Varying an antibody against a bacterial DUF1883 domain-containing protein

Loops make an awkward surface to grip: they can move, and their polar groups must give up water to meet a partner. The site on this target, a bacterial DUF1883 domain-containing protein, mixes such loops with short stretches of strand. The binder is an antibody Fv. Every structure and binding outcome here comes from computation, not experiment.

Target sequence: MQHIHAREWLDAGNRVRVDCDHQCNVLVMDDHNYSLYRRGQSFRHFGGFFKRLPAVVSVPNGGNWNTVIDLGGGRANIRYAINYLN

Starting design: VH: QVQLVESGGGVVRPGRSLRLSCAASGFTFSEYNMNWVRQAPGKGLEWVAYITSVWNVKYYRDSVKGRFTISRDDSKNTLYLQMNSLRTEDTAVYYCARDSLVITPDGFAYWVMDVWGLGTTVTVSS VL: DIVMTQSPLSLSVTPGEPASISCRSSQSLLKDKVYNLLDWYLQKPGHSPQLLIYLASNRFSGVPDRFSGSGSGTEYTLKISRVEAEDVGVYYCMQGLDIKLTFGQGTKLEIK

Here is the predicted structure of the unmutated complex.
């Protein structure tokens, strides 16, 4: 599934804020789980489906975190922003 | 090499059926939404149908709705178009086209048909 | 459905000269006051279509910079600054606003 993707180093307790003009899945995961996601395999993530935006998702520990905006198999053209909060 | 190759075209009489196939290679087919686009002899391009990855949501142009079924088999990297109750106006070259997400620097995600197949010819005549 | 109307339907251009193709939509293709959801395709003789321009003005990967797109709302233009022999073919505009995608009738470009 094609998706919007950003990878960023974050510290424990940092938050990812996603603004989007369409309801969507906002998923935050480590590199291992991102590789599983891309292959269509079972994966673990934070976040989920958001009917209302913005979405704010915290990370539990330091590391590289992958934020995915997933349209659930739809074809919406969307305006989005991904920002990182301390 | 990213490639799409259509097959299954032929000459049939009105009211009959055909099934087109589009074989994908060189990319992870299951990640991509797919289109069928046709072109009647000497005419322009006409979008026919669309199928999403994952949940296989389907969209059709009005003139084929109820007669054509788009489908996919991700294990075979193959897109299909089942064409029932064919009419002379369905005569065309049929292309499959890969739908790809492009992202602008200012955060707009937009879908374009970035890879097209070679086409397969369908002729519906008495 | 969104109707796309191209003009001219055919043009002949001397190599090295500019060319201009217009596309009109039956409704505005402008989204969020910024994005014009209009794409341009080229079909060379004997070939399948290829993407040239997306979002009215963005050149797709590998497209020469002599191609440029402009316009907003309902009026769009594709320009070729210096036509080359390889540019021969039929040019289509396409709207990407509605899921039911629609193309213009095509503009055939020939070398004089």
């Amino acid at each position: 599934m094609q998706h919007i993707h950003a990878r960023e180093w974050l510290d424990a307790g940092n938050r990812v804020r996603v603004d989007c003009d369409h309801q969507c899945n906002v998923l935050v995961m480590d590199d291992h789980n991102y590789s599983l996601y891309r292959r269509g395999q079972s994966f673990r993530h934070f976040g989920g489906f958001f009917k209302r935006l913005p979405a704010v998702v915290s990370v539990p520990n330091g590391g590289n975190w992958n934020t995915v905006i997933d349209l659930g198999g739809g074809r919406a053209n969307i305006r989005y922003a991904i920002n990182y909060l301390n | 090499q990213v490639q799409l190759v259509e097959s299954g075209g032929g000459v049939v009489r009105p009211g009959r059926s055909l099934r087109l196939s589009c074989a994908a290679s060189g990319f992870t087919f299951s990640e991509y939404n797919m289109n069928w686009v046709r072109q009647a002899p000497g005419k322009g391009l006409e979008w026919v149908a669309y199928i999403t990855s994952v949940w296989n949501v389907k969209y059709y142009r009005d003139s084929v709705k109820g007669r054509f079924t788009i489908s996919r088999d991700d294990s075979k990297n193959t897109l299909y178009l089942q064409m029932n109750s064919l009419r002379t106006e369905d005569t065309a070259v049929y292309y499959c086209a890969r739908d790809s997400l492009v992202i602008t620097p200012d955060g707009f995600a937009y879908w374009v048909m970035d890879v097209w197949g070679l086409g397969t010819t369908v002729t519906v005549s008495s | 459905d969104i109707v796309m109307t191209q003009s001219p339907l055919s043009l002949s251009v001397t190599p090295g000269e500019p060319a201009s193709i217009s596309c009109r939509s039956s409704q505005s293709l402008l989204k969020d006051k910024v994005y014009n959801l209009l794409d341009w395709y080229l079909q060379k003789p004997g070939h399948s279509p290829q993407l040239l321009i997306y979002l009215a003005s963005n050149r797709f990967s590998g497209v020469p910079d002599r191609f440029s797109g402009s316009g907003s709302g309902t009026e769009y233009t594709l320009k070729i600054s210096r036509v080359e022999a390889e540019d021969v073919g039929v040019y289509y505009c396409m709207q990407g606003l509605d899921i039911k995608l629609t193309f213009g009738q095509g503009t055939k470009l020939e070398i004089k």

HC and LC mark the binder's heavy and light chains, each numbered sequentially, and CDRs are their binding loops. Each round is compared with the working design, the best so far.

Problem 1. The starting design has no reliable pose, so the contacts of HC W111 in CDR-H3 are unknown. Could HC W111->Y weaken the predicted interaction?

Solution. Yes, it is predicted to weaken it, and tryptophan stays. The variant cannot be placed reliably either, leaving the cause open.

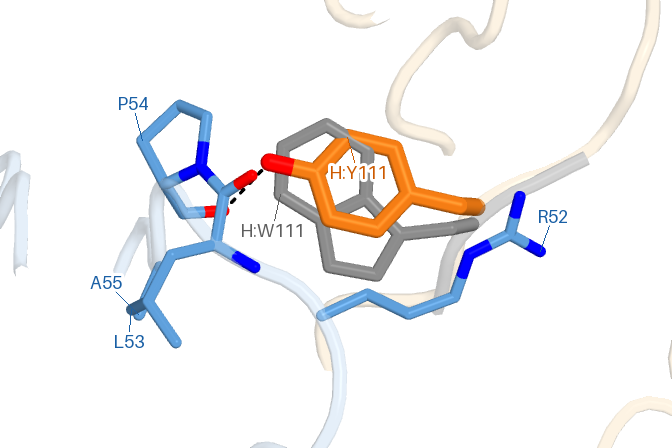
HC W111->Y with target R52, L53, P54 and A55, the old binder laid onto the new pose (old side chain gray, new orange, target blue). Throughout, dashed lines are the polar contacts of just the one model drawn; some don't hold up in repeat predictions, and the text doesn't count them.

Problem 2. HC S100 in CDR-H3 and LC I99 in CDR-L3 have no known partners yet. Say whether HC S100->K/LC I99->D hurts or helps modelled binding.

Solution. Neither; the prediction stays about the same, and the pair is dropped. The pose remains too uncertain to show what the new charges meet.

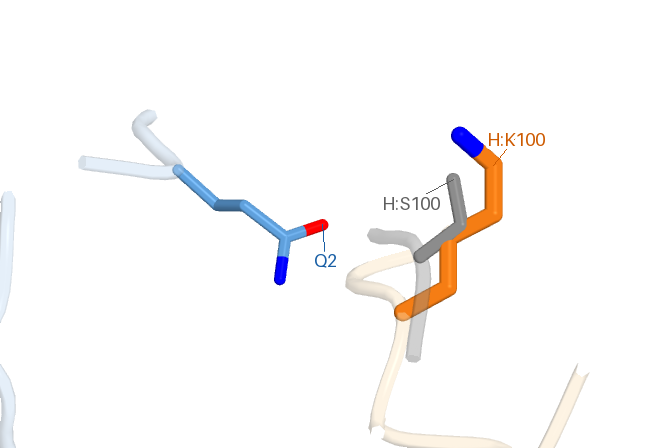
HC S100->K with target Q2.

Problem 3. HC T52 lies in CDR-H2, its contacts unresolved. Is the HC T52->Y variant expected to bind less or more avidly than the working design?

Solution. Less avidly, by prediction, so threonine stays. The bulky ring may be hard to accommodate, though no dependable pose confirms this.

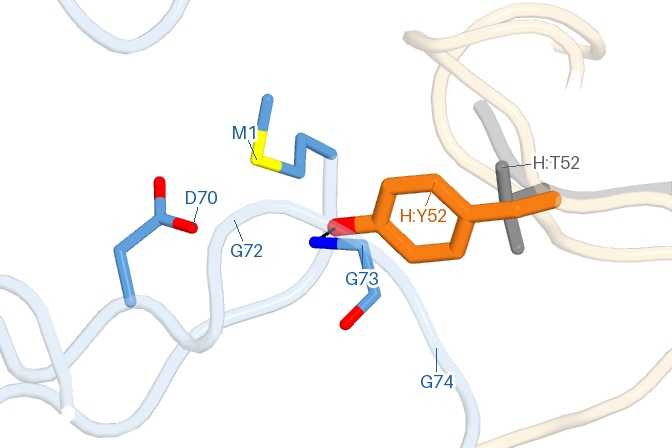
HC T52->Y with target M1, D70, G72, G73 and G74.

Problem 4. HC Y32 in CDR-H1 also lacks assigned contacts. Is HC Y32->L worth making?

Solution. Probably not; binding is predicted to fall, and tyrosine stays. Leucine lacks the ring and hydroxyl, but the unsettled pose cannot show which matters.

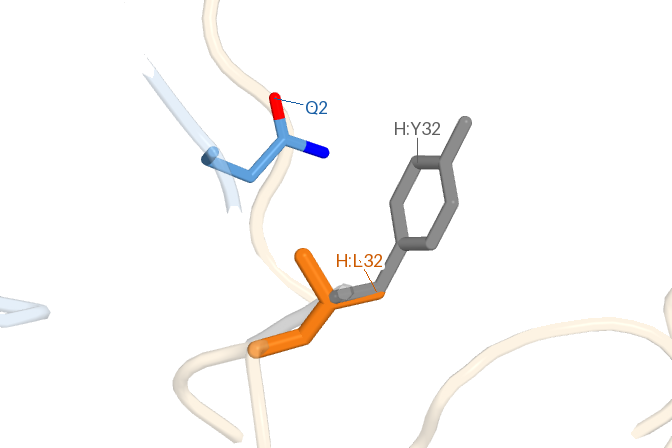
HC Y32->L with target Q2.

Problem 5. The partners of HC E31 in CDR-H1 are likewise uncertain. Could HC E31->D weaken the predicted interaction?

Solution. Unlikely; it is expected to strengthen it, and it joins the working design. A credible pose now appears, with HC D31 resting against target M1 and hydrogen-bonding to its backbone. The shorter side chain may position the same carboxylate better at the start of the target chain.

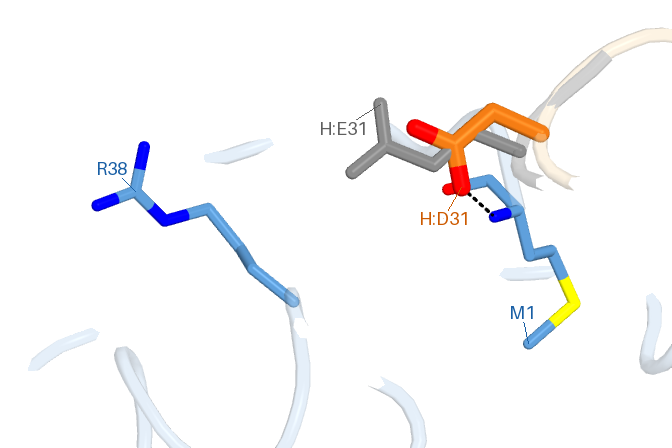
HC E31->D with target M1 and R38.

Problem 6. LC D32 in CDR-L1 lies against target R79, close to the like charge of target D21. Say whether LC D32->N hurts or helps modelled binding.

Solution. It hurts predicted binding greatly and is rejected. The pose becomes unreliable. Attraction to the positive R79 may outweigh repulsion from D21, making a neutral amide a poor trade.

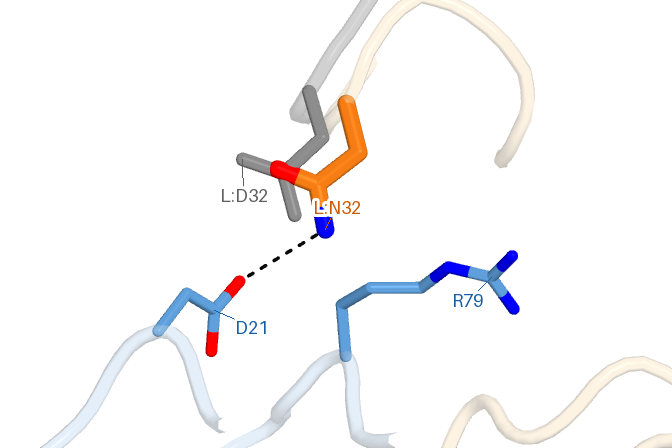
LC D32->N with target D21 and R79.

Problem 7. In CDR-H3, HC S100 grazes target Q2, while HC I103 packs against target I4 and Y80. Is HC S100->R/HC I103->T expected to bind less or more avidly?

Solution. About equally avidly in the prediction, so neither mutation is kept. Arginine still only grazes Q2, and threonine retains Y80 but loses I4. The backbones of HC D99 and HC W111 lose hydrogen bonds to target Q2 and N77, respectively. Meanwhile HC W55 gains one to the target G72 backbone, and HC A109 reaches Y80. These shifts may cancel out.

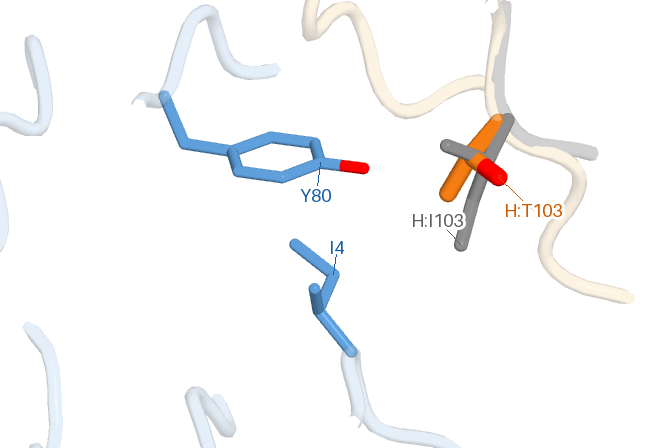
HC I103->T with target I4 and Y80.

Problem 8. LC D32 still touches target R79, near target D21. Is reversing its charge with LC D32->R worth it?

Solution. Probably not; binding is predicted to fall steeply, and aspartate stays. No trustworthy pose remains. As with asparagine, the result suggests that a negative charge beside R79 is useful.

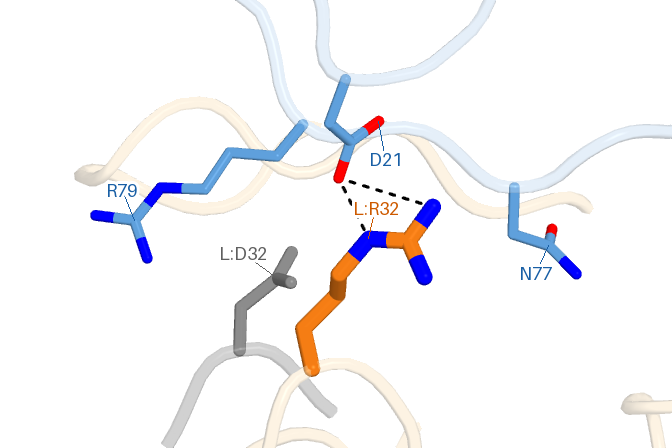
LC D32->R with target D21, N77 and R79.

Problem 9. HC L101 in CDR-H3 leans on target Q2 and H3, and its backbone hydrogen-bonds to Q2. Could HC L101->H weaken the predicted interaction?

Solution. Yes, a large weakening is predicted, so leucine remains. The variant has no clear placement. A flat, polar imidazole may fit poorly where leucine packs, unsettling the backbone bond too.

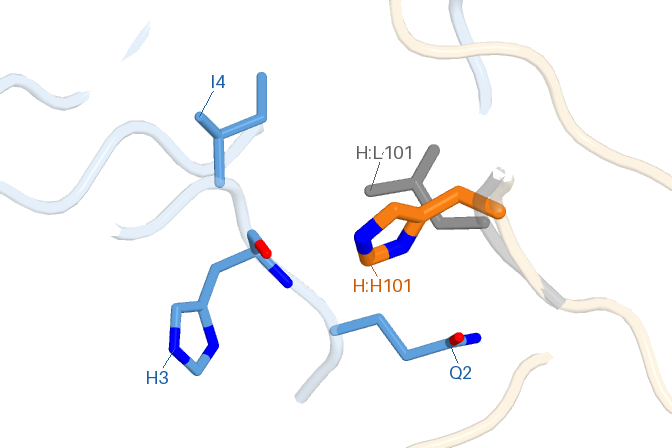
HC L101->H with target Q2, H3 and I4, the variant laid onto the earlier design's pose.

Problem 10. LC K31 in CDR-L1 forms a salt bridge with target D21. Say whether LC K31->V hurts or helps modelled binding.

Solution. It hurts severely in the model, and lysine stays. The pose again turns uncertain. Short, uncharged valine cannot form the salt bridge, which probably helps orient the light chain.

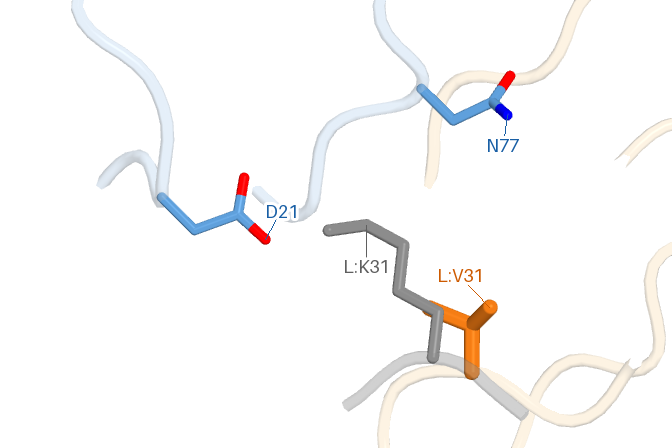
LC K31->V with target D21 and N77.

Problem 11. LC G96 in CDR-L3 hydrogen-bonds through its backbone to target N77. Is LC G96->N expected to bind less or more avidly?

Solution. Far more avidly, by prediction, and the mutation is carried forward. Asparagine keeps the backbone bond and adds a hydrogen bond to target R75, although HC V54 loses touch with target G72. The gain plausibly comes from offering R75 a polar side chain where glycine has none.

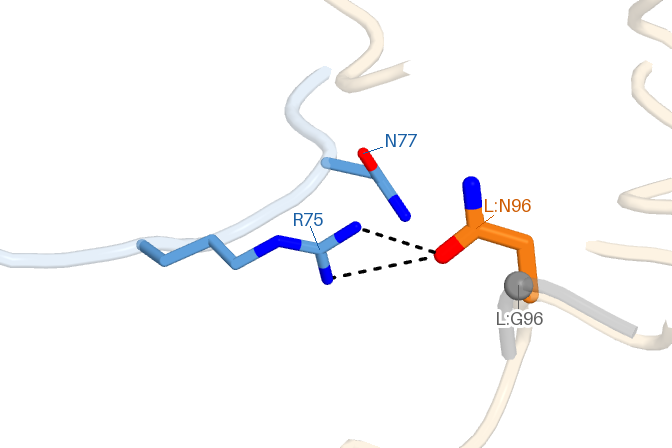
LC G96->N with target R75 and N77.

Problem 12. HC W55 in CDR-H2 covers target G72 and G73 and hydrogen-bonds to the G72 backbone. HC W111 packs against target Q2 and R75, hydrogen-bonds to the target A76 backbone, and bonds through its own backbone to target N77. Is HC W55->F/HC W111->Y worth it?

Solution. Probably not; binding is predicted to fall sharply, and both tryptophans stay. Phenylalanine still covers the glycines, while tyrosine touches R75 and A76 and keeps the N77 bond. The Q2 contact and the bonds to G72 and A76 disappear. Losing the indole NH donors may be responsible, but this round cannot divide the blame.

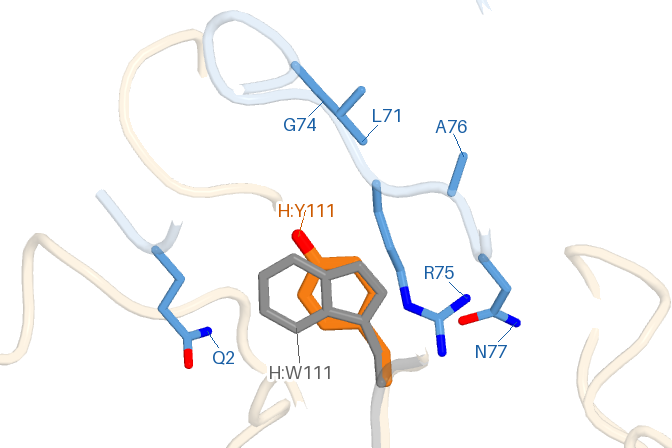
HC W111->Y with target Q2, L71, G74, R75, A76 and N77.

Problem 13. HC I103 contacts target I4 and Y80. Could HC I103->V weaken the predicted interaction?

Solution. Yes, the predicted loss is large, and isoleucine stays. Valine touches Y80 but misses I4. Yet threonine also misses I4 in round 7, alongside HC S100->R, with no net penalty, so that lost contact alone does not explain the result.

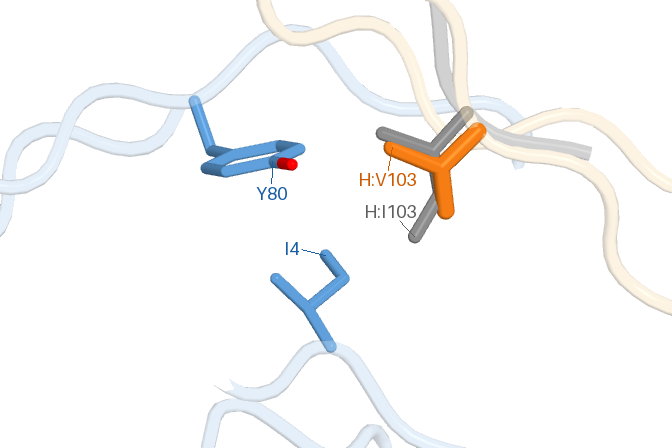
HC I103->V with target I4 and Y80.

Problem 14. HC T52 hydrogen-bonds to the target G73 backbone. LC N96 hydrogen-bonds to target R75 and, through its backbone, to target N77. Say whether HC T52->S/LC N96->S hurts or helps modelled binding.

Solution. It helps predicted binding, and both serines enter the working design. LC S96 preserves the asparagine's bonds, while HC S52 simply rests against G73. HC Y50 now hydrogen-bonds to the G73 backbone, and LC L101 meets R75. Smaller side chains may let these neighbours settle closer, though neither mutation can be credited alone.

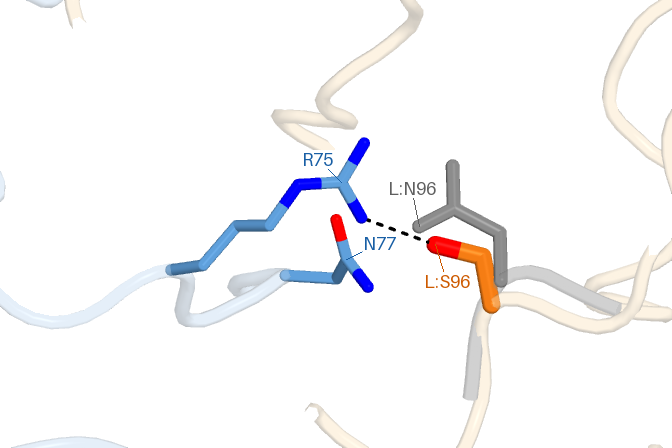
LC N96->S with target R75 and N77.

Problem 15. LC I99 lies against target R75. Is LC I99->T expected to bind less or more avidly?

Solution. About equally avidly in the model, and isoleucine is retained. Threonine makes no lasting target contact, suggesting that this particular packing contributes little.

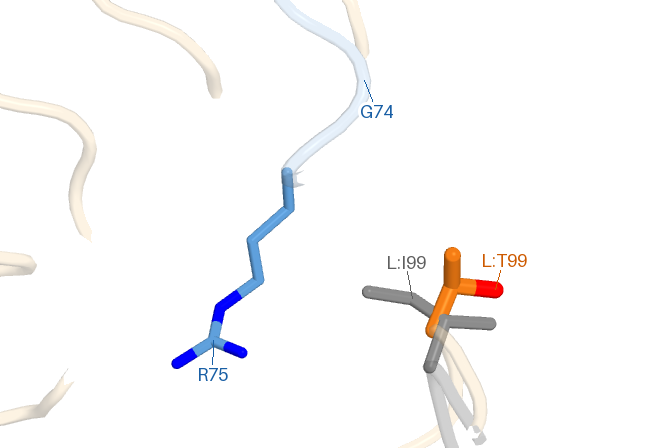
LC I99->T with target G74 and R75.

Problem 16. HC W111 now touches target L71 as well as Q2 and R75, and retains its bonds to A76 and N77. Neighbouring HC V112 only brushes R75. Is HC W111->F/HC V112->I worth it?

Solution. Probably not; binding is predicted to fall, and the pair is dropped. Phenylalanine keeps R75 and the N77 bond but loses Q2, L71 and the A76 bond. Isoleucine still just brushes R75, and LC L37 gains contact with N77. The missing indole is a plausible cause, though it is not isolated here.

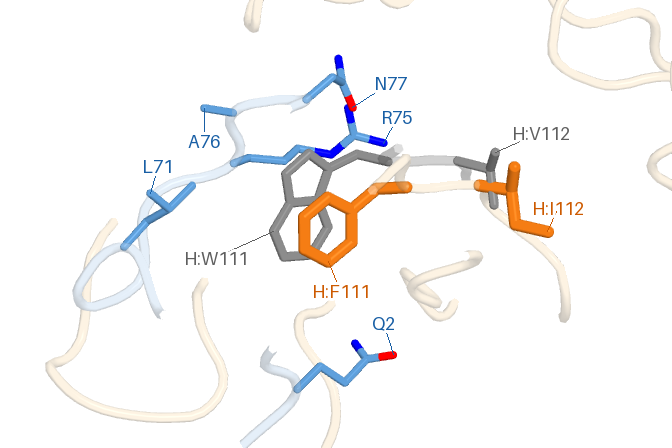
HC W111->F/HC V112->I with target Q2, L71, R75, A76 and N77.

Problem 17. HC W111 spans the same target residues, Q2, L71 and R75 through N77. Could HC W111->M alone weaken the predicted interaction?

Solution. Yes, a large weakening is predicted, and tryptophan stays. Methionine touches Q2 and R75, and its backbone bonds to R75 instead of N77. The L71 contact and A76 bond vanish. Although LC L37 reaches N77, HC L101 stops packing against target Q2 and H3, and HC I103 leaves target I4. The rigid indole may both donate a hydrogen bond and brace CDR-H3.

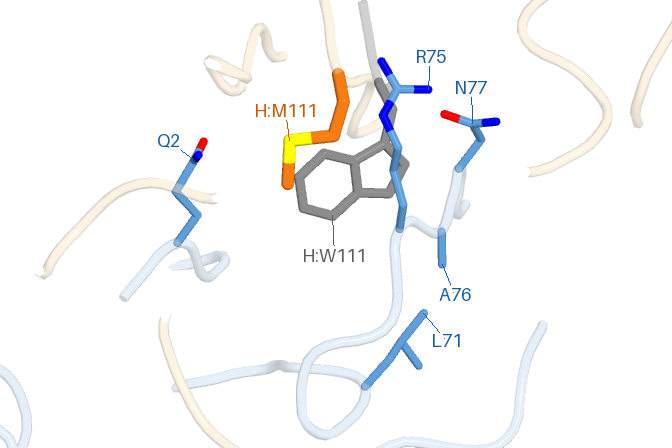
HC W111->M with target Q2, L71, R75, A76 and N77.

Problem 18. HC D99 in CDR-H3 forms a salt bridge with target R75, and its backbone hydrogen-bonds to target Q2. Say whether HC D99->Y hurts or helps modelled binding.

Solution. It hurts predicted binding greatly, so aspartate stays. Tyrosine gives up both interactions, instead packing against R75 and hydrogen-bonding to it. R75 gains contact with HC Y59 and a bond from the LC I99 backbone, but loses LC S96 and LC L101. HC D31 adds a backbone-to-backbone bond with Q2. These new contacts apparently cannot replace the charge pair and the arrangement around it.

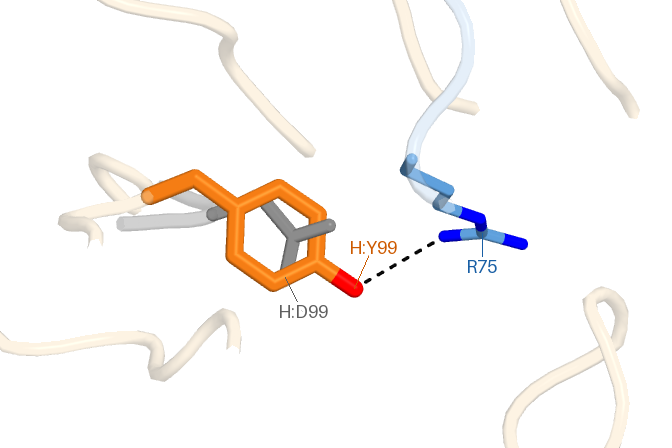
HC D99->Y with target R75.

The best design overall comes from round 14 and carries HC E31->D/HC T52->S/LC G96->S relative to the start. Its predicted binding is far better than the starting design's, with moderate confidence in the modelled interface.

Final design: VH: QVQLVESGGGVVRPGRSLRLSCAASGFTFSDYNMNWVRQAPGKGLEWVAYISSVWNVKYYRDSVKGRFTISRDDSKNTLYLQMNSLRTEDTAVYYCARDSLVITPDGFAYWVMDVWGLGTTVTVSS VL: DIVMTQSPLSLSVTPGEPASISCRSSQSLLKDKVYNLLDWYLQKPGHSPQLLIYLASNRFSGVPDRFSGSGSGTEYTLKISRVEAEDVGVYYCMQSLDIKLTFGQGTKLEIK

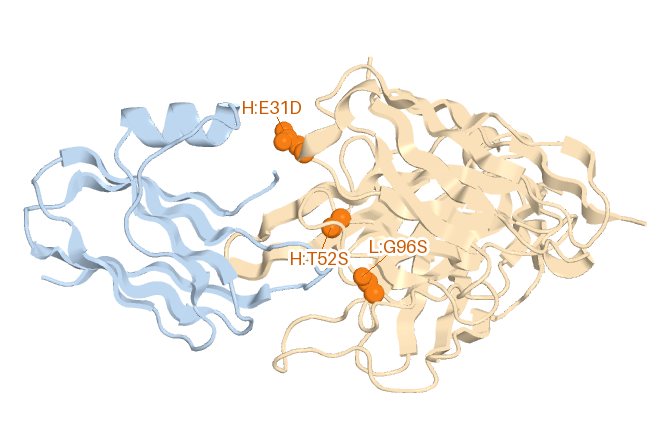
The whole final complex, with the target pale blue, the binder pale orange and side chains that differ from the start as orange spheres.

The predictions favor a binder whose CDR-H3 lies across both the target's first residues and its stretch from R75 to Y80. That calls for tryptophan at HC 111, offering a broad ring and a hydrogen-bond donor, with aliphatic leucine at HC 101 and isoleucine at HC 103. HC G107 and HC A109, never varied here, pair backbone to backbone with target Y80 and I78.

Around target R75, the predictions favor an acid at HC 99 and a compact polar side chain, serine or asparagine, at LC 96. They also favor aspartate at HC 31 beside target M1, tyrosine at HC 32 against target Q2, and a small residue at HC 52 beside target G73. In CDR-L1, lysine at LC 31 suits target D21, and aspartate at LC 32 suits target R79. LC 99 appears more tolerant. The changes to avoid, on these predictions, are removing or reversing the matched charges, replacing the HC 111 indole, putting histidine at HC 101 or valine at HC 103, and crowding HC 52 with a large ring.